Side-chain swaps in a minibinder against a Nitrospirota protein

The target is a DNA polymerase beta domain-containing protein from Nitrospirota.

Target sequence: MLKRKPSSLLEVIGVLREHKDTLVNKFGVTDIAVFGSYVRNEQKKRSDIDILVELKQEYETFNNYMELVFFLEKKMRGKVDVVMKEGIRKELRSIILQEAVPV

Starting binder sequence: SEKIIEKFILQMLEELFGEEEGEKLLSEEKDEKLLELVKKKIKKIKDKKKRRFAEKGLKMVEKYIEEEEEEEEEEEQ

Co-folded model of the target and the binder:
């Protein structure tokens, strides 16, 4: 049934696509992708779901970011690690951007 | 960029401690004390949703400190 945490990349993408209009219109998302263990097919049941986002400048606030995280965790029924593209550590940037799967 | 993370941390600290104290904490406190003060404040939050908000903010502070550790090598005497 649809009341469990996604177990595959395709399921994660499906949830994101289902809510794309809300992500754009309420939270100001301009770009969104999946990265990390789900992309590498290394995820375990307790793995965080790693999401990479860009937001419109006026939506780049702590409160909006946290509301976005809370929204995604509710829809994913699990822990989500939302990373701002602008906030990626310099050393990790090429790795994350190379593996990221756009939605 | 790193500036977006600092912006978010400052805004979170301002919500927890007030505008003036939040800026002072970010610029003046040792990372370990900053973490301790944030954790202590979070424990006093009784609303479960607000506490989870603050706990996510704590992760941002922890990442910020992790990134700073390389930059502090020459400060300690």
């Amino acid at each position: 049934m649809l009341k469990r945490k996604p177990s595959s990349l395709l399921e994660v993408i499906g949830v994101l696509r289902e809510h794309k209009d809300t992500l754009v219109n309420k939270f100001g998302v301009t770009d969104i992708a999946v990265f990390g263990s789900y992309v590498r097919n290394e995820q375990k049941k307790r793995s965080d779901i790693d999401i990479l986002v860009e937001l419109k400048q006026e939506y780049e606030t702590f409160n909006n970011y946290m509301e976005l995280v809370f929204f995604l965790e509710k829809k994913m029924r699990g822990k989500v690690d939302v990373v701002m593209k602008e906030g990626i550590r310099k050393e990790l940037r090429s790795i994350i951007l190379q593996e990221a799967v756009p939605v | 960029s790193e500036k977006i993370i600092e912006k978010f941390i400052l805004q979170m600290l301002e919500e927890l401690f007030g505008e003036e104290e939040g800026e002072k904490l970010l610029s003046e406190e040792k990372d370990e004390k900053l973490l301790e003060l944030v954790k202590k404040k979070i424990k006093k939050i009784k609303d479960k949703k607000k506490r989870r908000f603050a706990e996510k903010g704590l992760k941002m502070v922890e990442k910020y400190i992790e990134e700073e550790e390389e930059e502090e090598e020459e400060e300690e005497q």

All structures and binding effects here are model predictions, not experimental findings.

The first candidate is F53→M + K56→V, in the binder's fourth helix. F53 rests on target M66, E67 and F70, while K56 touches target M66 and V69 and forms a salt bridge with E73. Benchmarked against the starting design, it ranks higher for predicted binding and becomes the baseline. M53 keeps target M66 and F70, and V56 keeps only M66. A flexible methionine and a compact valine may fit this nonpolar patch well enough to outweigh the lost bridge.

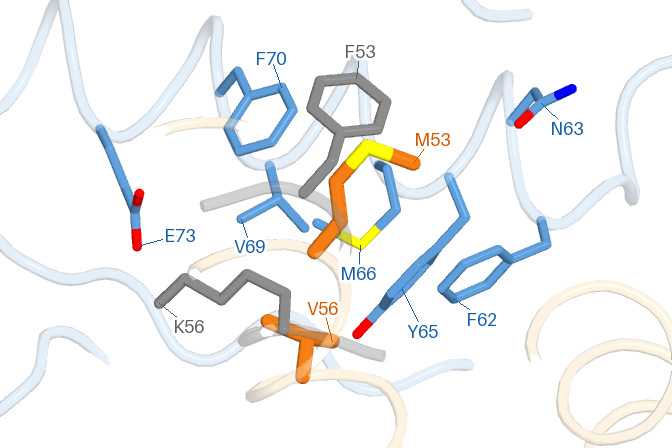
F53→M + K56→V near target M66, F70 and E73, with old side chains gray, new ones orange and target residues blue. These views use one predicted model apiece and draw its polar contacts as dashes; some don't hold up in repeat predictions, and the text doesn't count them.

Next comes M60→Y + E70→K. Binder M60 lies against target F62 and Y65, and binder E70 pairs with target R89, close to the like-charged E91. As a result of these swaps, much predicted affinity is lost. The model finds no reliable placement for the binder. Tyrosine may be too bulky, or lysine may repel R89.

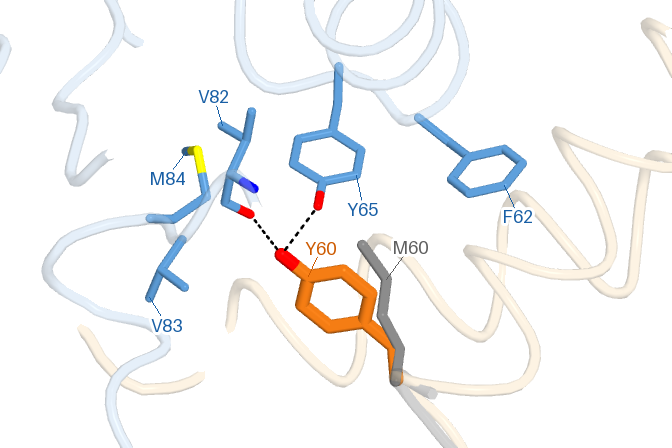
M60→Y beside target F62 and Y65.

In G57→V + E74→W, the glycine grazes target F62 and the glutamate sits near target E91. The prediction is a looser binder than the baseline. V57 now presses on F62, while W74 finds no steady partner. Binder M60 loses F62 and binder K7 loses its hydrogen bond to the backbone of target E60, so despite new contacts elsewhere, valine may be crowding its neighbors.

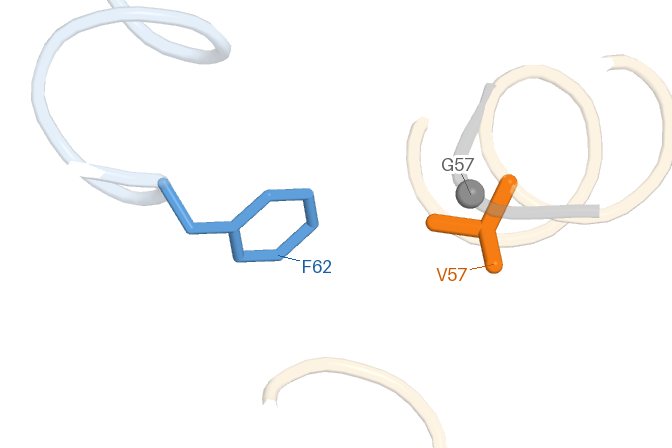
G57→V next to target F62.

K49→H + E70→D shortens two charged side chains. Binder K49 bridges to target E67 and leans on F70, while binder E70 pairs with target R89. The computed verdict is detrimental. D70 keeps its bridge, but H49 retains only F70, which binder M53 no longer touches. Histidine, shorter and mostly neutral, is plausibly a poor partner for the target's glutamate.

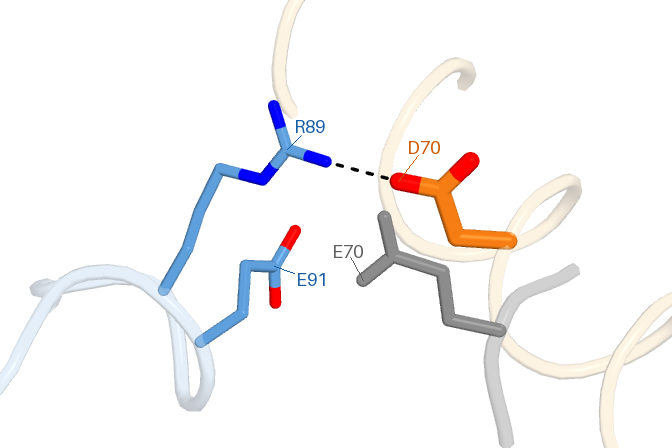
E70→D with target R89 and E91.

M60→I + E62→K alters the methionine on target F62 and Y65, plus a binder glutamate with no steady target contact. Once these are introduced, the binder is predicted to be much weaker. I60 touches the same rings and K62 stays unengaged. Binder K63 gains a bridge to target D81 as binder K49 loses its bridge to target E67. This exchange hardly explains the drop, but branched isoleucine may fit less well than methionine.

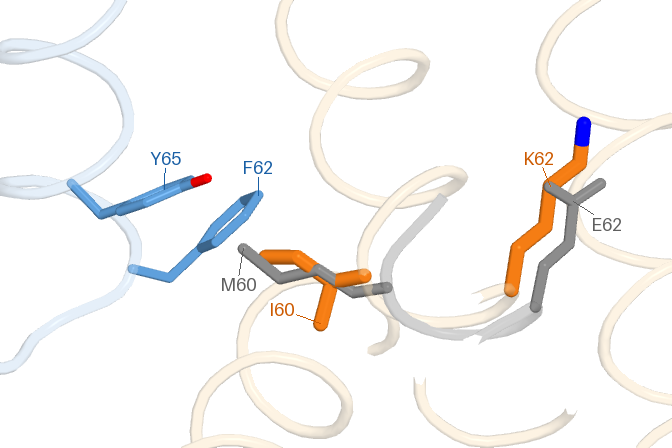
M60→I + E62→K, with target F62 and Y65.

The following candidate is F8→Y + R52→Q. F8, in the binder's first helix, nestles among target E60, T61, F62 and Y65, and R52 lies on target F70 while bridging to E73. Predicted affinity is severely compromised. No dependable binding arrangement emerges. Burying a hydroxyl could be costly, as could removing the charge facing E73.

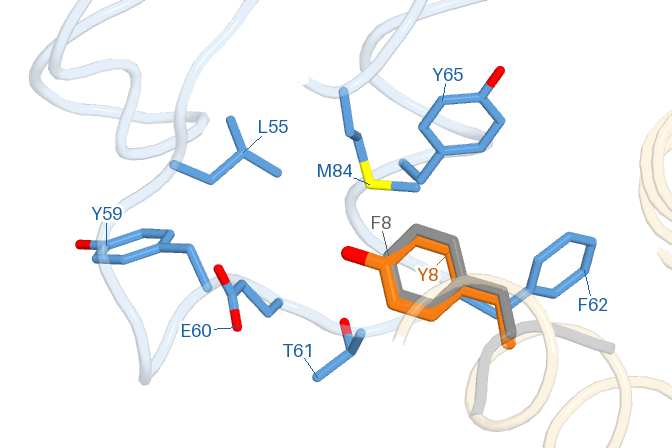
F8→Y among target E60, T61, F62 and Y65.

E15→M + K49→R + K63→S spans both contacting helices. E15 brushes target N63, K49 engages target E67 and F70, and K63 skims target R89. Against the baseline, this candidate ranks higher for predicted binding, and all three swaps carry forward. R49 keeps both partners, M15 lightly touches target F62, and S63 remains marginal. Arginine's broad, charged tip may suit an acid beside an aromatic ring, and serine removes a positive charge near R89, but no swap can be credited alone.

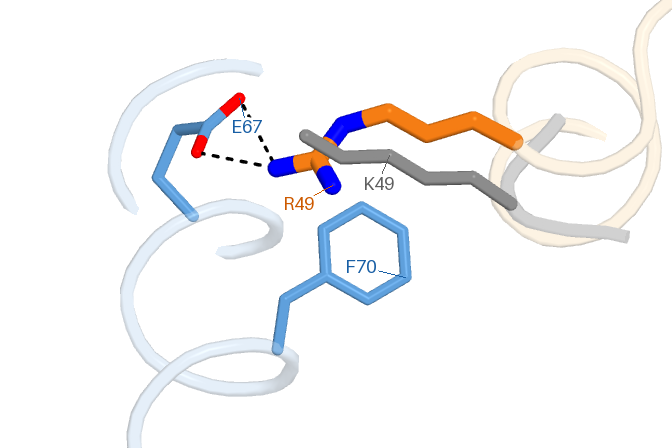
K49→R with target E67 and F70.

G57→F + E66→Q replaces the glycine at the edge of target F62 and a binder glutamate paired with target R89. With these swaps, modelled affinity falls steeply. F57 makes little contact despite its size, neutral Q66 gives up the salt bridge, and binder R52 ends up near the like-charged target K79. Both the lost bridge and a shortage of room at position 57 could contribute.

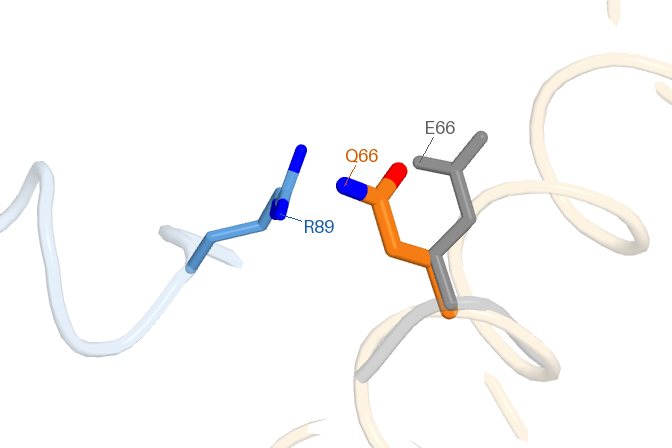
E66→Q facing target R89.

In R52→F + M53→E, the arginine contacts target F70 and E73, and the methionine now covers target F62, M66 and F70. The binder is expected to be far looser than the baseline. F52 lies on target V69, F70 and E73 without a salt bridge, E53 keeps only M66, and binder V56 shifts from M66 to F62 and Y65. Placing a carboxylate on a nonpolar patch probably costs much, since it must shed water without finding a countercharge.

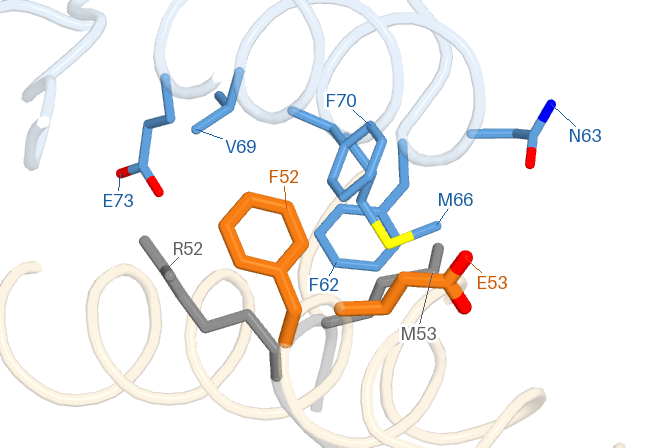
R52→F + M53→E against target F62, M66, F70 and E73.

I5→M + V56→R changes the binder residues resting on target G87 and M66, respectively. The predicted effect is inconsequential, so the baseline stays. R56 touches target M66 and V69, bridges to E73, and hydrogen bonds to Y65 and the V80 backbone, while M5 scarcely reaches G87. The new bonds may only repay the cost of desolvating and immobilizing arginine, or offset poorer packing at position 5.

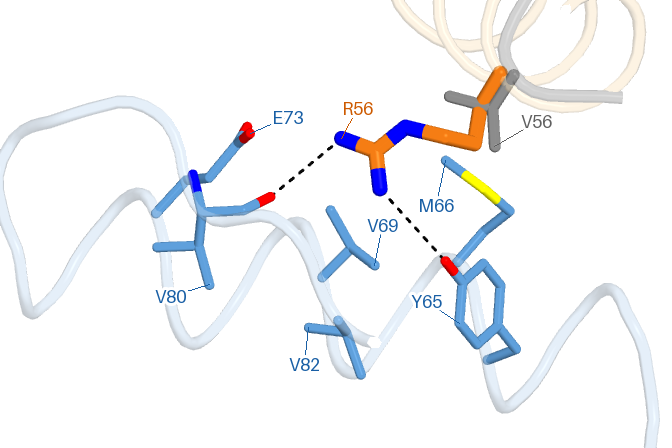
V56→R with target Y65, M66, E73 and V80.

Next is I4→L + S63→D. Binder I4 sits against target E60 and E86, and S63 hardly touches target R89. With both in place, the modelled binder is neither tighter nor weaker, and neither swap is kept. L4 adds target M84, and D63 rests on R89 without forming a salt bridge. These contacts may be too peripheral to matter.

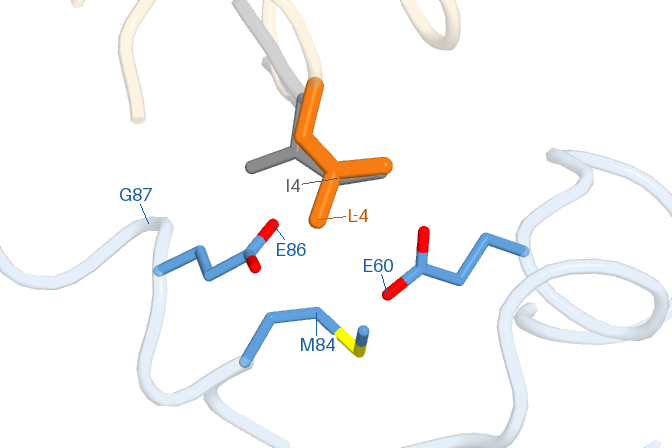
I4→L near target E60, M84 and E86.

I4→Y + F8→Y puts two tyrosines into the first helix, where I4 meets target E60 and E86 and F8 meets target E60, T61, F62 and Y65. Computed affinity is badly compromised. Y8 keeps those partners, Y4 trades E60 for target M84 and G87, and binder I5 loses G87. Both candidates containing Y8 fare poorly, suggesting an unwelcome hydroxyl, though neither isolates it.

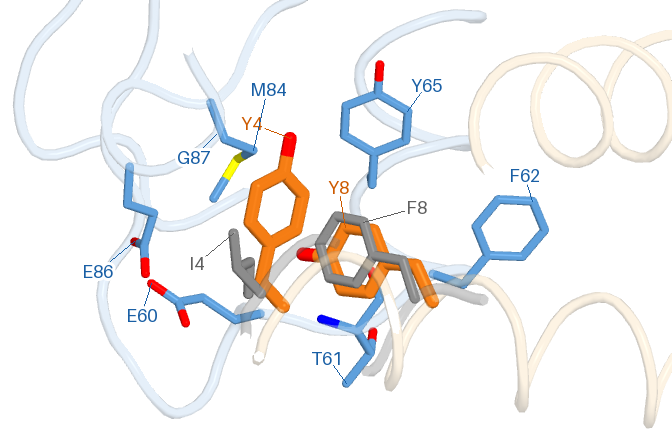
I4→Y + F8→Y with target F62, Y65, M84 and G87.

R49→M + E67→I + E74→P removes three binder charges. R49 engages target E67 and F70, binder E67 brushes target R89 and K90, and E74 now bridges to K90. Compared with the baseline, it ranks far lower for predicted binding. The binder shifts position: M49 keeps only F70, I67 grazes R89, P74 has no steady contact, and binder E70 loses its bridge to R89. Lost charge pairs are a likely cause, and proline may also disrupt the helix.

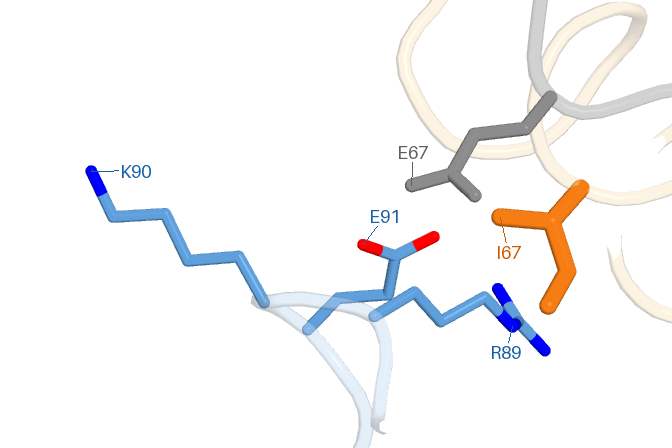
E67→I near target R89, K90 and E91.

E2→N + L58→Y changes a residue in the binder's opening loop that skims target E86, and a fourth-helix leucine with no steady target contact. As a result, predicted affinity is gained, and this becomes the baseline. N2 lightly touches target E86, G87 and I88, Y58 stays off the interface, and binder S1 loses its backbone hydrogen bond to E86. The contacts do not explain the gain, though removing an acid near E86 might help.

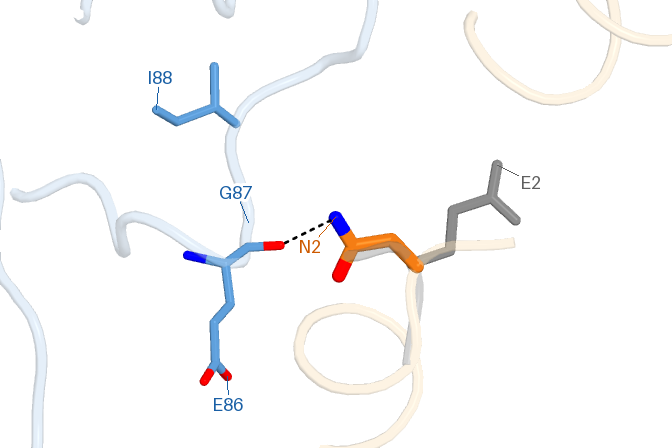
E2→N beside target E86, G87 and I88.

I4→L + E75→K changes the isoleucine on target E60 and E86 and a binder glutamate with no lasting partner. The model puts it on par with the baseline, which stands. L4 again adds target M84 while K75 stays free, suggesting that the extra contact is worth little.

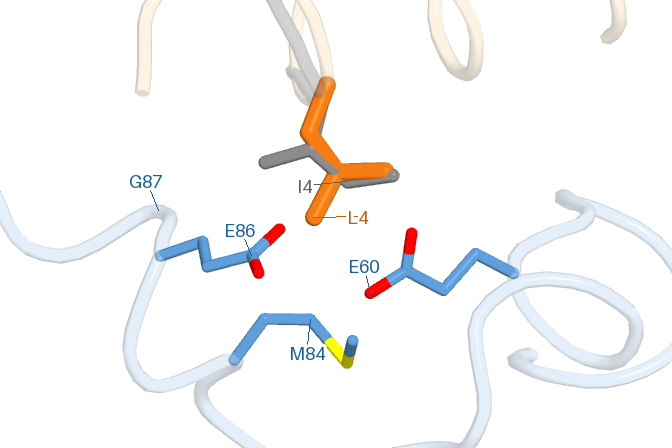
I4→L with target E60, M84, E86 and G87.

In K7→E + R49→N + E66→D, binder K7 hydrogen bonds to the backbone of target E60, R49 engages target E67 and F70, and binder E66 pairs with target R89. The predicted verdict is strongly detrimental. The binder no longer docks convincingly. Glutamate cannot donate lysine's hydrogen bond, asparagine lacks arginine's charge and aspartate has less reach, so several anchors may fail together.

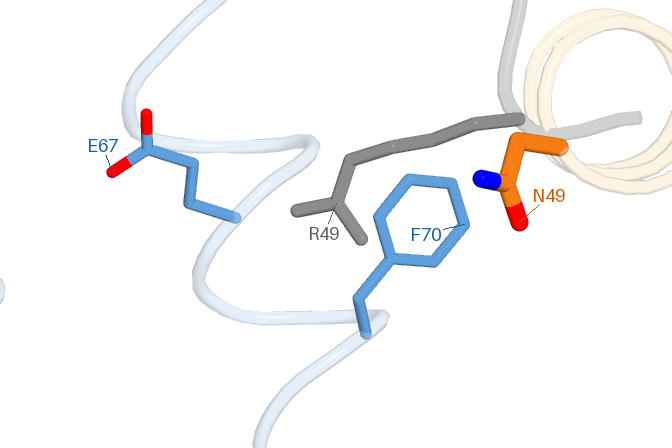
R49→N opposite target E67 and F70.

I4→L + S27→E + E36→K combines the position touching target E60 and E86 with two in the binder's second and third helices that lack steady target contact. Once these are made, predicted binding is about the same, and the baseline holds. L4 exchanges E86 for M84, and the new charges find no partners, presumably being too remote.

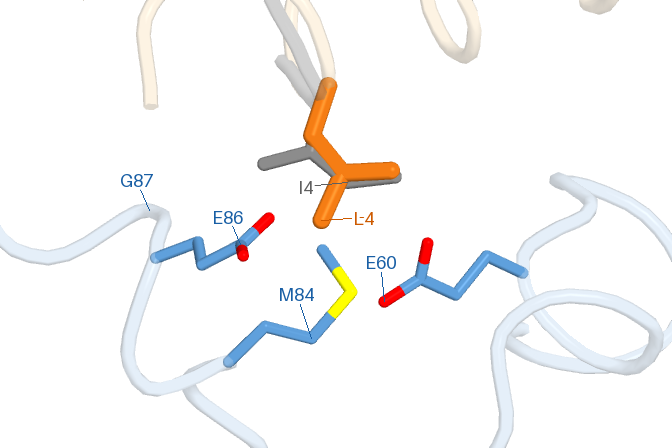
I4→L alongside target E60, M84 and E86.

I4→L + E62→K again replaces the isoleucine on target E60 and E86, together with the unengaged binder E62. Predicted affinity is essentially unaltered, and the swaps are dropped. L4 adds target M84, and K62 remains free. Since K62 is tolerated here, M60→I is the likelier cause of the earlier loss with M60→I + E62→K.

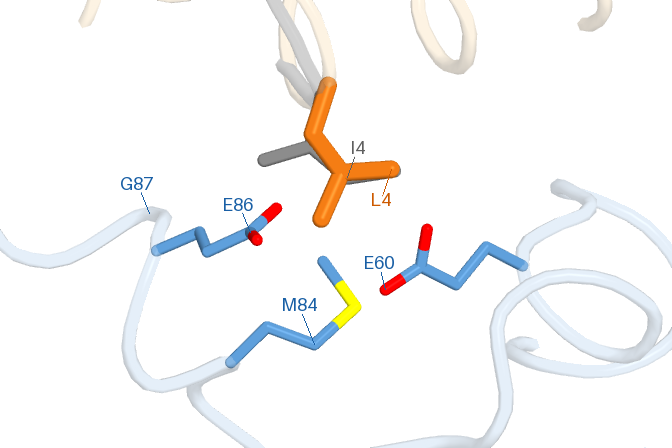
I4→L amid target E60, M84, E86 and G87.

The best design carries E2→N + E15→M + K49→R + F53→M + K56→V + L58→Y + K63→S. It is predicted to bind far better than the starting design, with a confidently modelled interface.

Final binder sequence: SNKIIEKFILQMLEMLFGEEEGEKLLSEEKDEKLLELVKKKIKKIKDKRKRRMAEVGYKMVESYIEEEEEEEEEEEQ

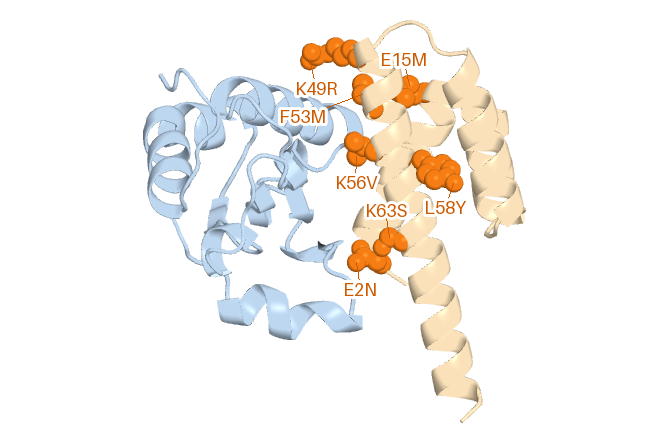
The final complex, with the target pale blue, the binder pale orange and side chains differing from the start as orange spheres.

The predictions favor a closely fitted nonpolar center over target F62, Y65, M66 and F70, supplied by binder F8, M12, M53, V56 and M60. Phenylalanine suits position 8, methionine suits 53 and 60, and glycine appears to suit 57. Binder K7 and Q11 add hydrogen bonds to the backbone of target E60 and F62. Position 4 accepts isoleucine or leucine, and 56 appears to tolerate arginine.

Around that center, the predictions favor complementary charges with enough reach: binder R49 and R52 for target E67 and E73, binder E66 and E70 for target R89, and binder E74 for target K90. They disfavor candidates with tyrosine at 4 or 8, tyrosine or isoleucine at 60, an acid at 53, bulk at 57, or those charge pairs removed. Because swaps come in groups, these single-position preferences remain inferences, and extra contacts alone do not ensure tighter predicted binding.